Nanobody swaps against an AraC family ligand binding domain

A phenylalanine on one of the target's strands stood out at this site, with side chains from both CDR1 and CDR2 of the starting nanobody gathered around its ring. The target was an AraC family ligand binding domain-containing protein from Bacillota, and the sequence used may be just one domain of it.

Target sequence: MEDAYVLQLRNRNFSDFYLCFCGYAKCEPLHNFGPAVRPNYLIHLILEGKGKYIVDNNRYELEAGQGFLIEPEIQTFYEADKENPWTYLWIGFAGTRAKEYLEEIGLGNGRKTFCCSHLPELKLMLVNILKRNTYSLENEFLRQSFLYSLVP

Starting nanobody (VHH): QVQLQESGGGLVQPGGSLRLSCAASGLTLRILAMGWFRQAPGKEREFVAMIDLAYGIIDYADSVKGRFTISRDNGKNTVYLQMDSLKPEDTAVYYCAAVSYDGYSLRDAENVDSWGQGTQVTVSS

Computed backbone of the complex, before any changes:
């Protein structure tokens, strides 16, 4: 995973909805993770290529323009395609209201994948956030703003 | 409830090589990152290397970059530390570490959820 960029955060001031980490990577063929569980929500957005996602005994074949949701404590597996491996970004988040916000946009409980028409805008915002790796009030507001941009 | 078993330590001459391995068992579905710390006599335990199992992101301490290589076993929670060009300063007990939280920065020992028992590496002429 040589073209990976990662931001990892400690929660400082929020309990209801907050960014935990995010990143961007061009995956090698057949790069995979799982079966595993996580303590947080995690969304992957597919920028290029394709792969598969397995959750709740369902198999999803996904490609550029789509995304997938990982929910806390739910066992998942995902794998990049052998011939056209995905490039994705990921957004890890948590909070007492995270489930509610996802349900407002139609995600969770039964819907684990989605199409995203705002991928170029989200990629641009994520790249800016990855460049701001210090802990300042300005950076905290920008990260929070990015997180809220996923809800509409 | 994760158990970590190290192996591969020993005595080696300067410039030599060793390969450590660490296998995780128990509640391994929660493991998100694994790696190595070391502790020389009279010193605090220090970070050596870590690999995020989800995205394959690797971090090394500056003192071992270019000489040590961390890797993982496909489909299993086993990690390896290939140690080349060993120096007397690398003499320490090496501890396997596992983190079950979100792929967080792994340089702080305080973030480690599980430790192995340690394996001695001695580099001496």
């Amino acid at each position: 995973m040589e073209d990976a960029y990662v931001l990892q955060l400690r929660n400082r001031n929020f309990s209801d909805f907050y960014l935990c980490f995010c990143g961007y990577a061009k995956c090698e063929p057949l790069h995979n993770f799982g079966p595993a569980v996580r303590p947080n929500y995690l969304i992957h957005l597919i920028l290029e290529g394709k792969g598969k996602y397995i959750v709740d005994n369902n198999r999803y074949e996904l490609e550029a323009g789509q995304g997938f949701l990982i929910e806390p404590e739910i066992q998942t597996f995902y794998e990049a395609d052998k011939e056209n491996p995905w490039t994705y970004l990921w957004i890890g988040f948590a909070g007492t209201r995270a489930k509610e916000y996802l349900e407002e946009i139609g995600l969770g409980n039964g819907r684990k994948t989605f199409c995203c028409s705002h991928l170029p805008e989200l990629k641009l915002m994520l790249v800016n956030i990855l460049k701001r790796n210090t802990y300042s009030l300005e950076n905290e507001f920008l990260r929070q703003s990015f997180l809220y941009s996923l809800v509409p | 409830q994760v158990q970590l078993q190290e192996s591969g330590g020993g005595l080696v001459q300067p410039g030599g090589s060793l390969r450590l391995s660490c296998a995780a068992s128990g509640l391994t579905l929660r493991i998100l990152a694994m790696g190595w710390f070391r502790q020389a006599p009279g010193k605090e335990r220090e970070f050596v290397a870590m690999i995020d199992l989800a995205y394959g992101i690797i971090d090394y301490a500056d003192s071992v970059k270019g000489r040590f290589t961390i890797s993982r076993d496909n489909g299993k929670n086993t990690v390896y530390l290939q140690m080349d060009s060993l120096k007397p300063e690398d003499t320490a007990v090496y501890y396997c570490a596992a983190v079950s939280y979100d792929g967080y920065s792994l340089r702080d020992a305080e973030n480690v959820d599980s430790w192995g028992q340690g394996t001695q590496v001695t580099v001496s002429s």

Every structure and outcome here was computed, so each verdict came from a prediction and none from an assay. Numbering runs sequentially along each chain and follows no antibody scheme.

In the starting model, binder Leu32, Leu53 and Ala54 surrounded that ring, target Phe33. Binder Leu29 and Arg30 lay along the target loop around Val37, while binder Tyr55 and Ile57 met the strands near target Trp90. CDR3 reached target Arg10, Phe21 and Pro39. Each trial was made on the best design so far, which I call the template.

Trial 1. Gly103 to Thr, in CDR3, improved the computed affinity over the starting design. Both residues only grazed target Gln8. The gains were elsewhere: binder Tyr104 came to rest against Gln8, and the backbone of binder Ala54 formed a hydrogen bond to target Tyr78. Threonine allows far fewer backbone shapes than glycine, so it may have helped by steadying the loop. Thr103 went into the template.

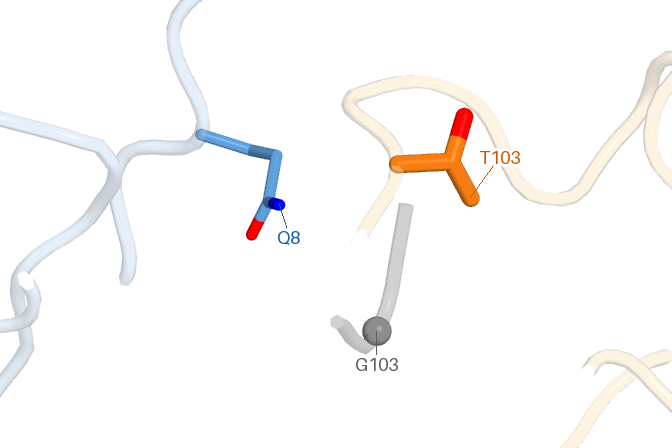
Gly103 to Thr near target Gln8, with the old binder laid onto the new pose, the old residue in gray, the new one in orange and the target in blue. Only one of the repeated predictions is pictured each time, with dashes for its possible hydrogen bonds; a bond that most other predictions lack is treated as absent in the text.

Trial 2. Tyr55 to His and Ile58 to Lys, both in CDR2, gave what the prediction marked as probably a better binder. Tyr55 had hydrogen bonded to target His44 and leaned on His44, Tyr88 and Trp90. The smaller histidine, also a ring with polar atoms, kept the hydrogen bond and the contacts with Tyr88 and Trp90. Position 58 had no lasting contact before or after, and binder Leu29 added packing against target Val37. Histidine plausibly suited this aromatic patch, but neither swap was tested alone, so the credit belonged to the pair. Both were carried forward.

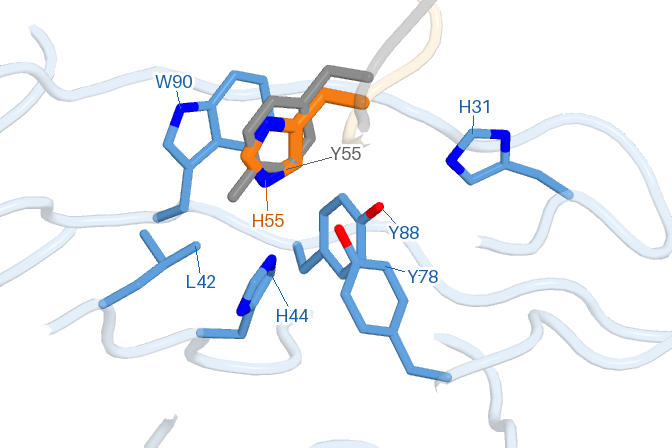
Tyr55 to His among target His31, Leu42, His44, Tyr78, Tyr88 and Trp90.

Trial 3. Ala54 to Gly, in CDR2, was predicted to bind better than the template. Removing the methyl group cost a contact with target Phe33, but the backbone hydrogen bonds to target His31 and Tyr78 remained, and Asn74 in the binder's framework settled against His31. My reading is that the backbone mattered most here, and that it fitted more comfortably with no side chain. Gly54 joined the template.

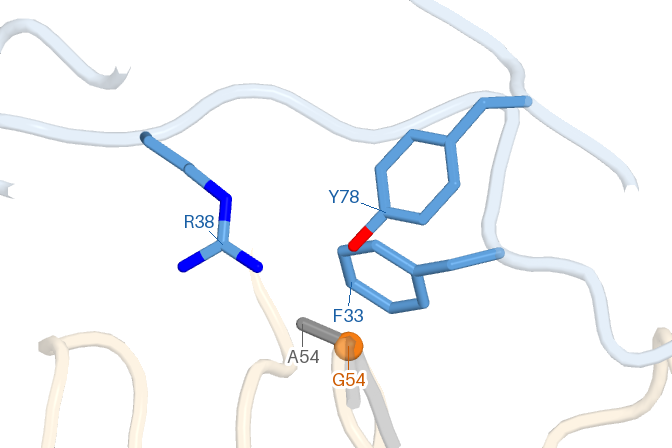
Ala54 to Gly beside target Phe33, Arg38 and Tyr78.

Trial 4. With Leu53 to Trp in CDR2 and Thr103 to Gln in CDR3, affinity in silico fell far below the template's. Locally little looked amiss. Trp53 still lay against target Phe33, while Gln103 gained a backbone hydrogen bond to target Gln8 and contact with Phe21. Binder Asp108 also formed a salt bridge with target Arg10. However, binder Asn74 and Gly75 lost their hydrogen bonds to target Asn32, and Asn74 left His31. The bulky indole may have levered the framework away from that strand, although the two swaps could not be judged separately. Neither was kept.

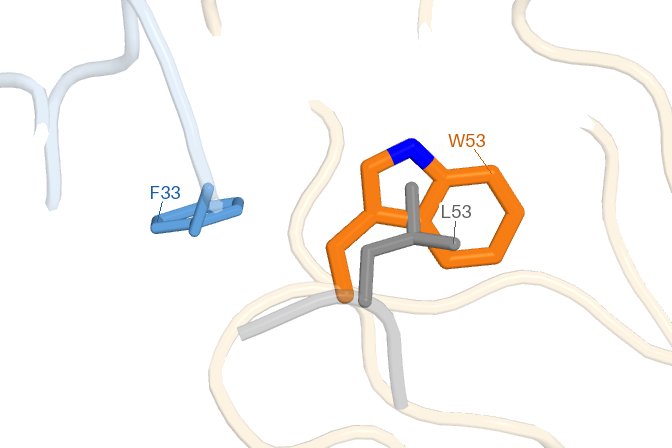
Leu53 to Trp next to target Phe33.

Trial 5. Leu32 to Gly, in CDR1, came out of the computation as probably a worse binder. The leucine had rested against target Phe33 and Arg38, and glycine held on to neither. CDR3 suffered too, as binder Asp102 lost contact with target Phe21, and binder Tyr104 lost both its packing on target Val6 and its hydrogen bond to Trp90. This suggested that the leucine's hydrophobic bulk helped seat more than its own loop. Leu32 stayed.

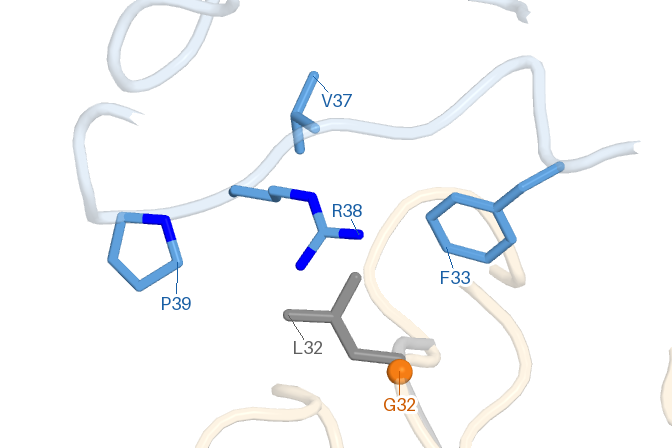
Leu32 to Gly with target Phe33, Val37, Arg38 and Pro39.

Trial 6. His55 to Ser, in CDR2, was predicted to leave a far poorer binder than the template. Histidine had hydrogen bonded to target His44 and nestled against His44, Tyr88 and Trp90. The serine variant could not be placed reliably on the target, so it offered no contacts to interpret. Serine can hydrogen bond, but it probably lacked the reach and flat surface that both tyrosine and histidine brought to these rings. The template kept His55.

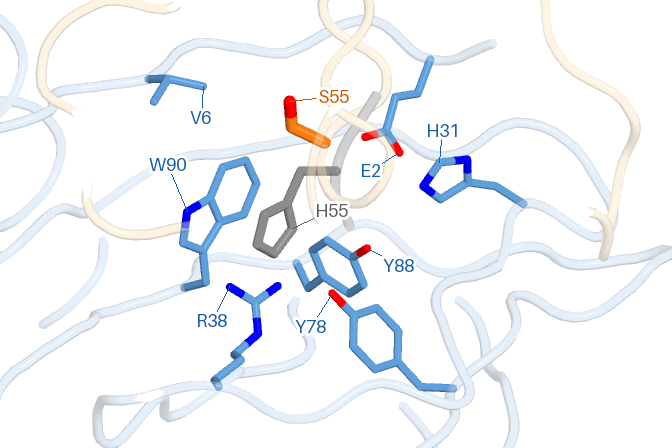
His55 to Ser, with target residues including His31, Tyr78, Tyr88 and Trp90.

Trial 7. Leu29 to Phe in CDR1, with Gly56 to Leu in CDR2, left the modelled affinity on par with the template. Phe29 kept the backbone-to-backbone hydrogen bond and the packing with target Val37, but gave up leucine's contacts with Pro35, Ala36 and Gln75. Leu56 pressed on target His31, which glycine had only brushed, while binder Asn74 lost its contact with that histidine. Gains and losses may have cancelled, or both swaps may have mattered little. The template was unchanged.

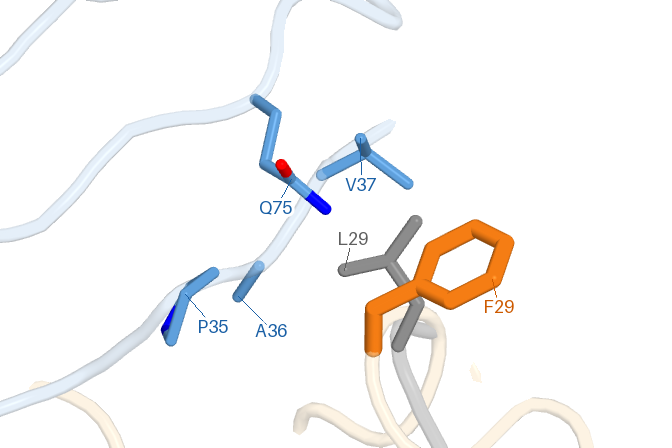
Leu29 to Phe alongside target Pro35, Ala36, Val37 and Gln75.

Trial 8. Ile31 to Ala in CDR1 and Ile57 to Arg in CDR2 were together predicted to make a much worse binder. No dependable binding pose emerged. In the template, Ile31 had hardly reached target Phe33, whereas Ile57 had covered target Val6 and Trp90. Putting a charge on that nonpolar patch seemed the likelier problem, though Ile31 could have been supporting the shape of CDR1. Both swaps were dropped.

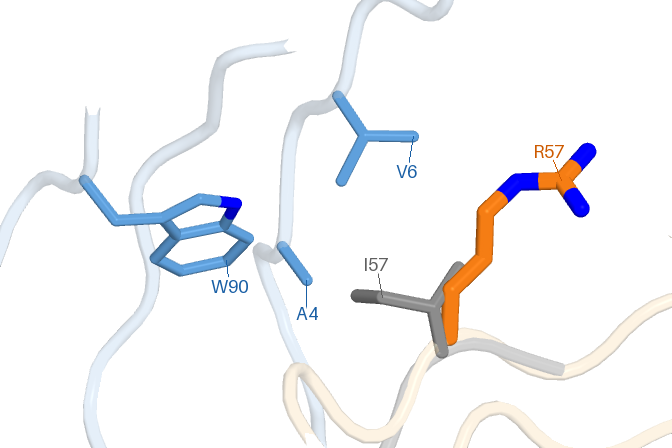
Ile57 to Arg near target Ala4, Val6 and Trp90, with the variant laid onto the template's pose.

Trial 9. Leu32 to Tyr, in CDR1, was predicted to weaken binding greatly relative to the template. Where leucine had fitted against target Phe33 and Arg38, the tyrosine variant had no trustworthy placement at all. Taken with the glycine result, this pointed to a space suited to a medium-sized aliphatic side chain, which glycine left empty and a longer, rigid ring probably overfilled. Leu32 was retained.

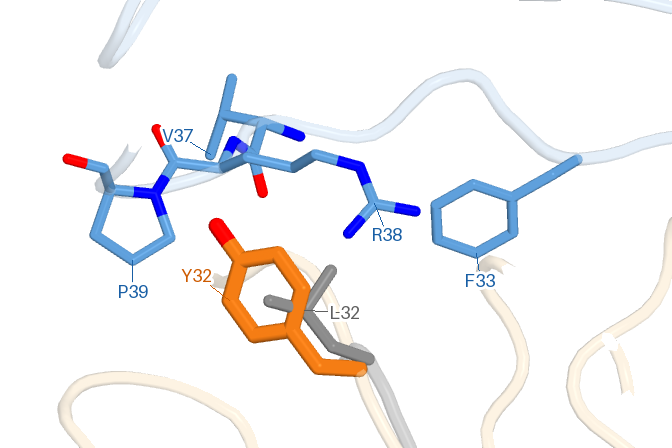
Leu32 to Tyr, overlaid on the template's pose, with target Phe33, Val37, Arg38 and Pro39.

Trial 10. With Leu53 to Pro, in CDR2, the computed affinity declined steeply. Proline still touched target Phe33, and its backbone gained a hydrogen bond to target His31. Binder Tyr104 also picked up target Cys20, and binder Asp108 paired with target Arg10. Against that, binder Leu29 lost its packing on target Ala36 and Val37, and binder Arg72 lost its hydrogen bond to the backbone of target Asn32. Proline's constrained backbone may have reshaped CDR2 and disturbed the segments around it. The swap was discarded.

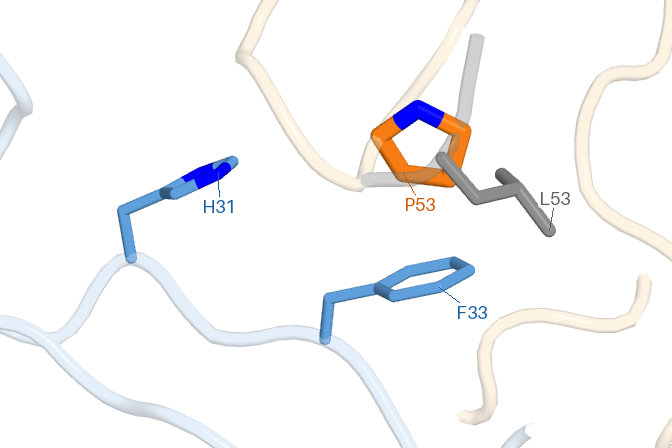
Leu53 to Pro beside target His31 and Phe33.

Trial 11. Leu29 to Thr in CDR1 plus Asp102 to Ser in CDR3 was modelled as probably a far worse binder. Its position on the target was too uncertain to read. Leu29 had spanned target Pro35, Ala36, Val37 and Gln75. Asp102 had touched target Phe21, formed a salt bridge with Arg38 and hydrogen bonded to Asn40. Threonine offers less hydrophobic surface and serine has no charge, so either loss, or both, could have been responsible. Neither swap went forward.

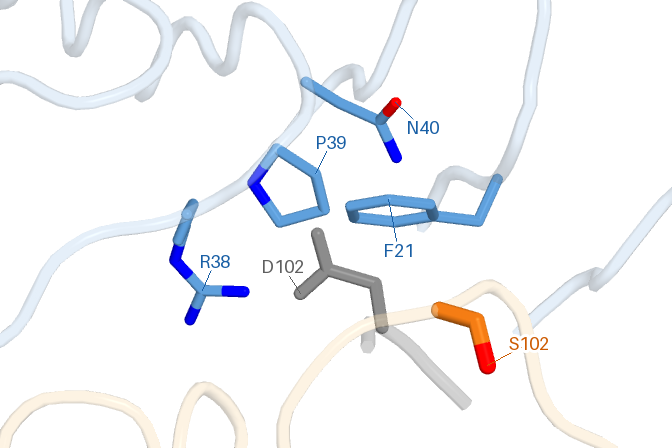
Asp102 to Ser, overlaid on the template's pose, near target Phe21, Arg38, Pro39 and Asn40.

Trial 12. Tyr101 to Phe, in CDR3, was predicted to leave a much poorer binder than the template. Although Tyr101 had touched target Pro39 in the starting design, it had no consistent contact in the template, and Phe101 only skimmed target Leu9. Yet the pose moved, separating binder Leu32 from target Arg38 and binder Asn74 from target His31 and Asn32. The contacts at position 101 did not explain this, though the hydroxyl may have helped organize the nanobody itself. Tyr101 stayed.

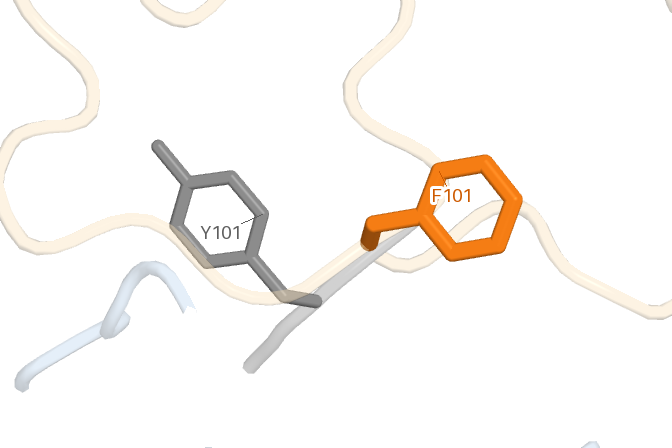
Tyr101 to Phe, with the old binder laid onto the new pose and no target residue close enough to draw.

Trial 13. Arg30 to Ser in CDR1, with Tyr101 to Arg in CDR3, lowered the in silico affinity by a wide margin. The variant found no convincing pose. Arg30 had lain against target Val37 and formed a salt bridge with Glu73, which a short, neutral serine could not replace. Since changing Tyr101 alone had already been very costly, the decline could not be pinned on that salt bridge. Both swaps were set aside.

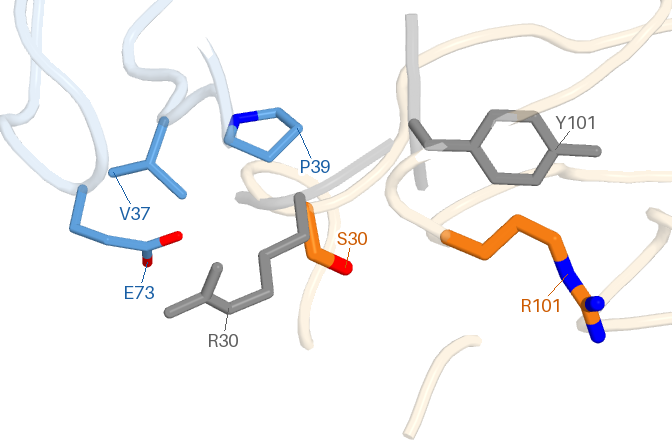
Arg30 to Ser and Tyr101 to Arg, overlaid on the template's pose, with target Val37, Pro39 and Glu73.

Trial 14. Gly54 to Asp, in CDR2, was computed to be probably a much worse binder. The new contacts looked attractive: aspartate kept the backbone hydrogen bond to target His31, touched Phe33, formed a salt bridge with Arg38 and hydrogen bonded to Tyr78. Elsewhere, though, binder His55 lost its packing on target His44, binder Asn74 left target His31, and binder Tyr104 lost its backbone hydrogen bond to target Gln8. Crowding and the cost of burying a carboxylate probably outweighed the gains, which fitted the earlier preference for glycine over alanine. Gly54 remained.

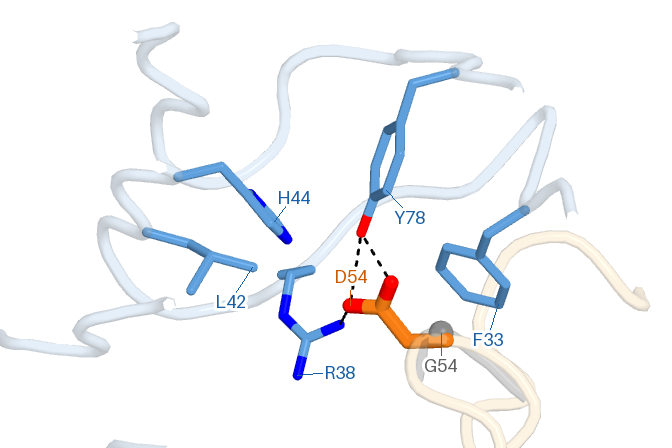
Gly54 to Asp among target Phe33, Arg38, Leu42, His44 and Tyr78.

Trial 15. Gly56 to His, in CDR2, was predicted to leave binding about unchanged from the template. The new ring rested on target His31, which glycine had scarcely reached, while binder His55 lost its packing against target His44. As with leucine at this position, there seemed to be room for a side chain but no clear reward. The swap was not adopted.

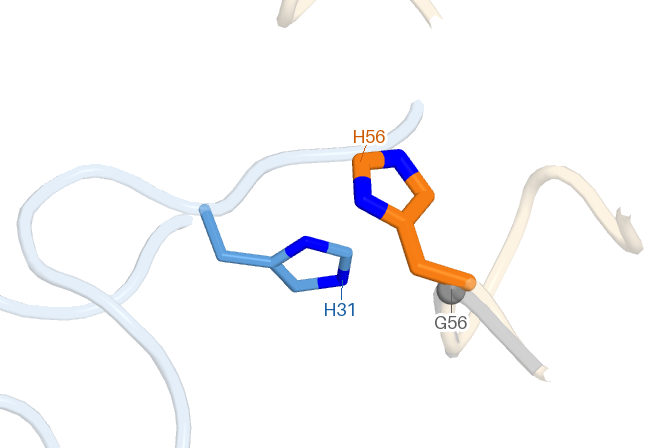
Gly56 to His next to target His31.

The best design overall was the template left by trial 3, carrying Ala54 to Gly, Tyr55 to His, Ile58 to Lys and Gly103 to Thr. It was predicted to bind far better than the starting nanobody, and its interface was modelled with confidence.

Final sequence: QVQLQESGGGLVQPGGSLRLSCAASGLTLRILAMGWFRQAPGKEREFVAMIDLGHGIKDYADSVKGRFTISRDNGKNTVYLQMDSLKPEDTAVYYCAAVSYDTYSLRDAENVDSWGQGTQVTVSS

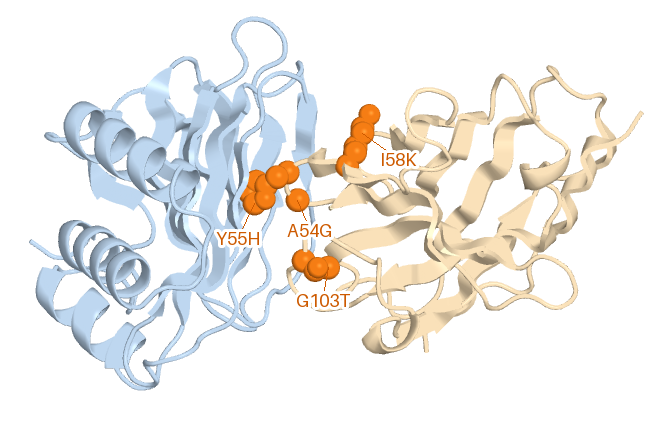
The whole final complex, with the target in pale blue, the binder in pale orange and the side chains that differ from the start as orange spheres.

For this target, the predictions favored a close fit around Phe33, with leucines at binder positions 32 and 53. They preferred glycine at 54, whose backbone bonded to target His31 and Tyr78, and a hydrogen-bonding ring at 55, facing target His44, Tyr88 and Trp90. In CDR3 they favored threonine over glycine at 103 and tyrosine at 101, although neither made much direct contact.

The best model also used hydrophobic Leu29 on the target's Val37 loop and Ile57 on target Val6 and Trp90, with binder Arg30 and Asp102 matching the charges of target Glu73 and Arg38. These positions were only changed in paired swaps, so their individual worth was less certain. Binder Tyr104 lay along the target strand from Val6 to Gln8, and framework Arg72, Asn74 and Gly75 held target Asn32, but none of these was swapped. Position 56 accepted larger residues without a predicted gain.

The predictions argued against emptying or overfilling binder position 32, proline or possibly a bulky ring at 53, aspartate at 54, losing the ring at 55 and removing the hydroxyl at 101. They also gave little reason to chase an extra contact or salt bridge when it came at the expense of the existing hold on target His31 and Asn32.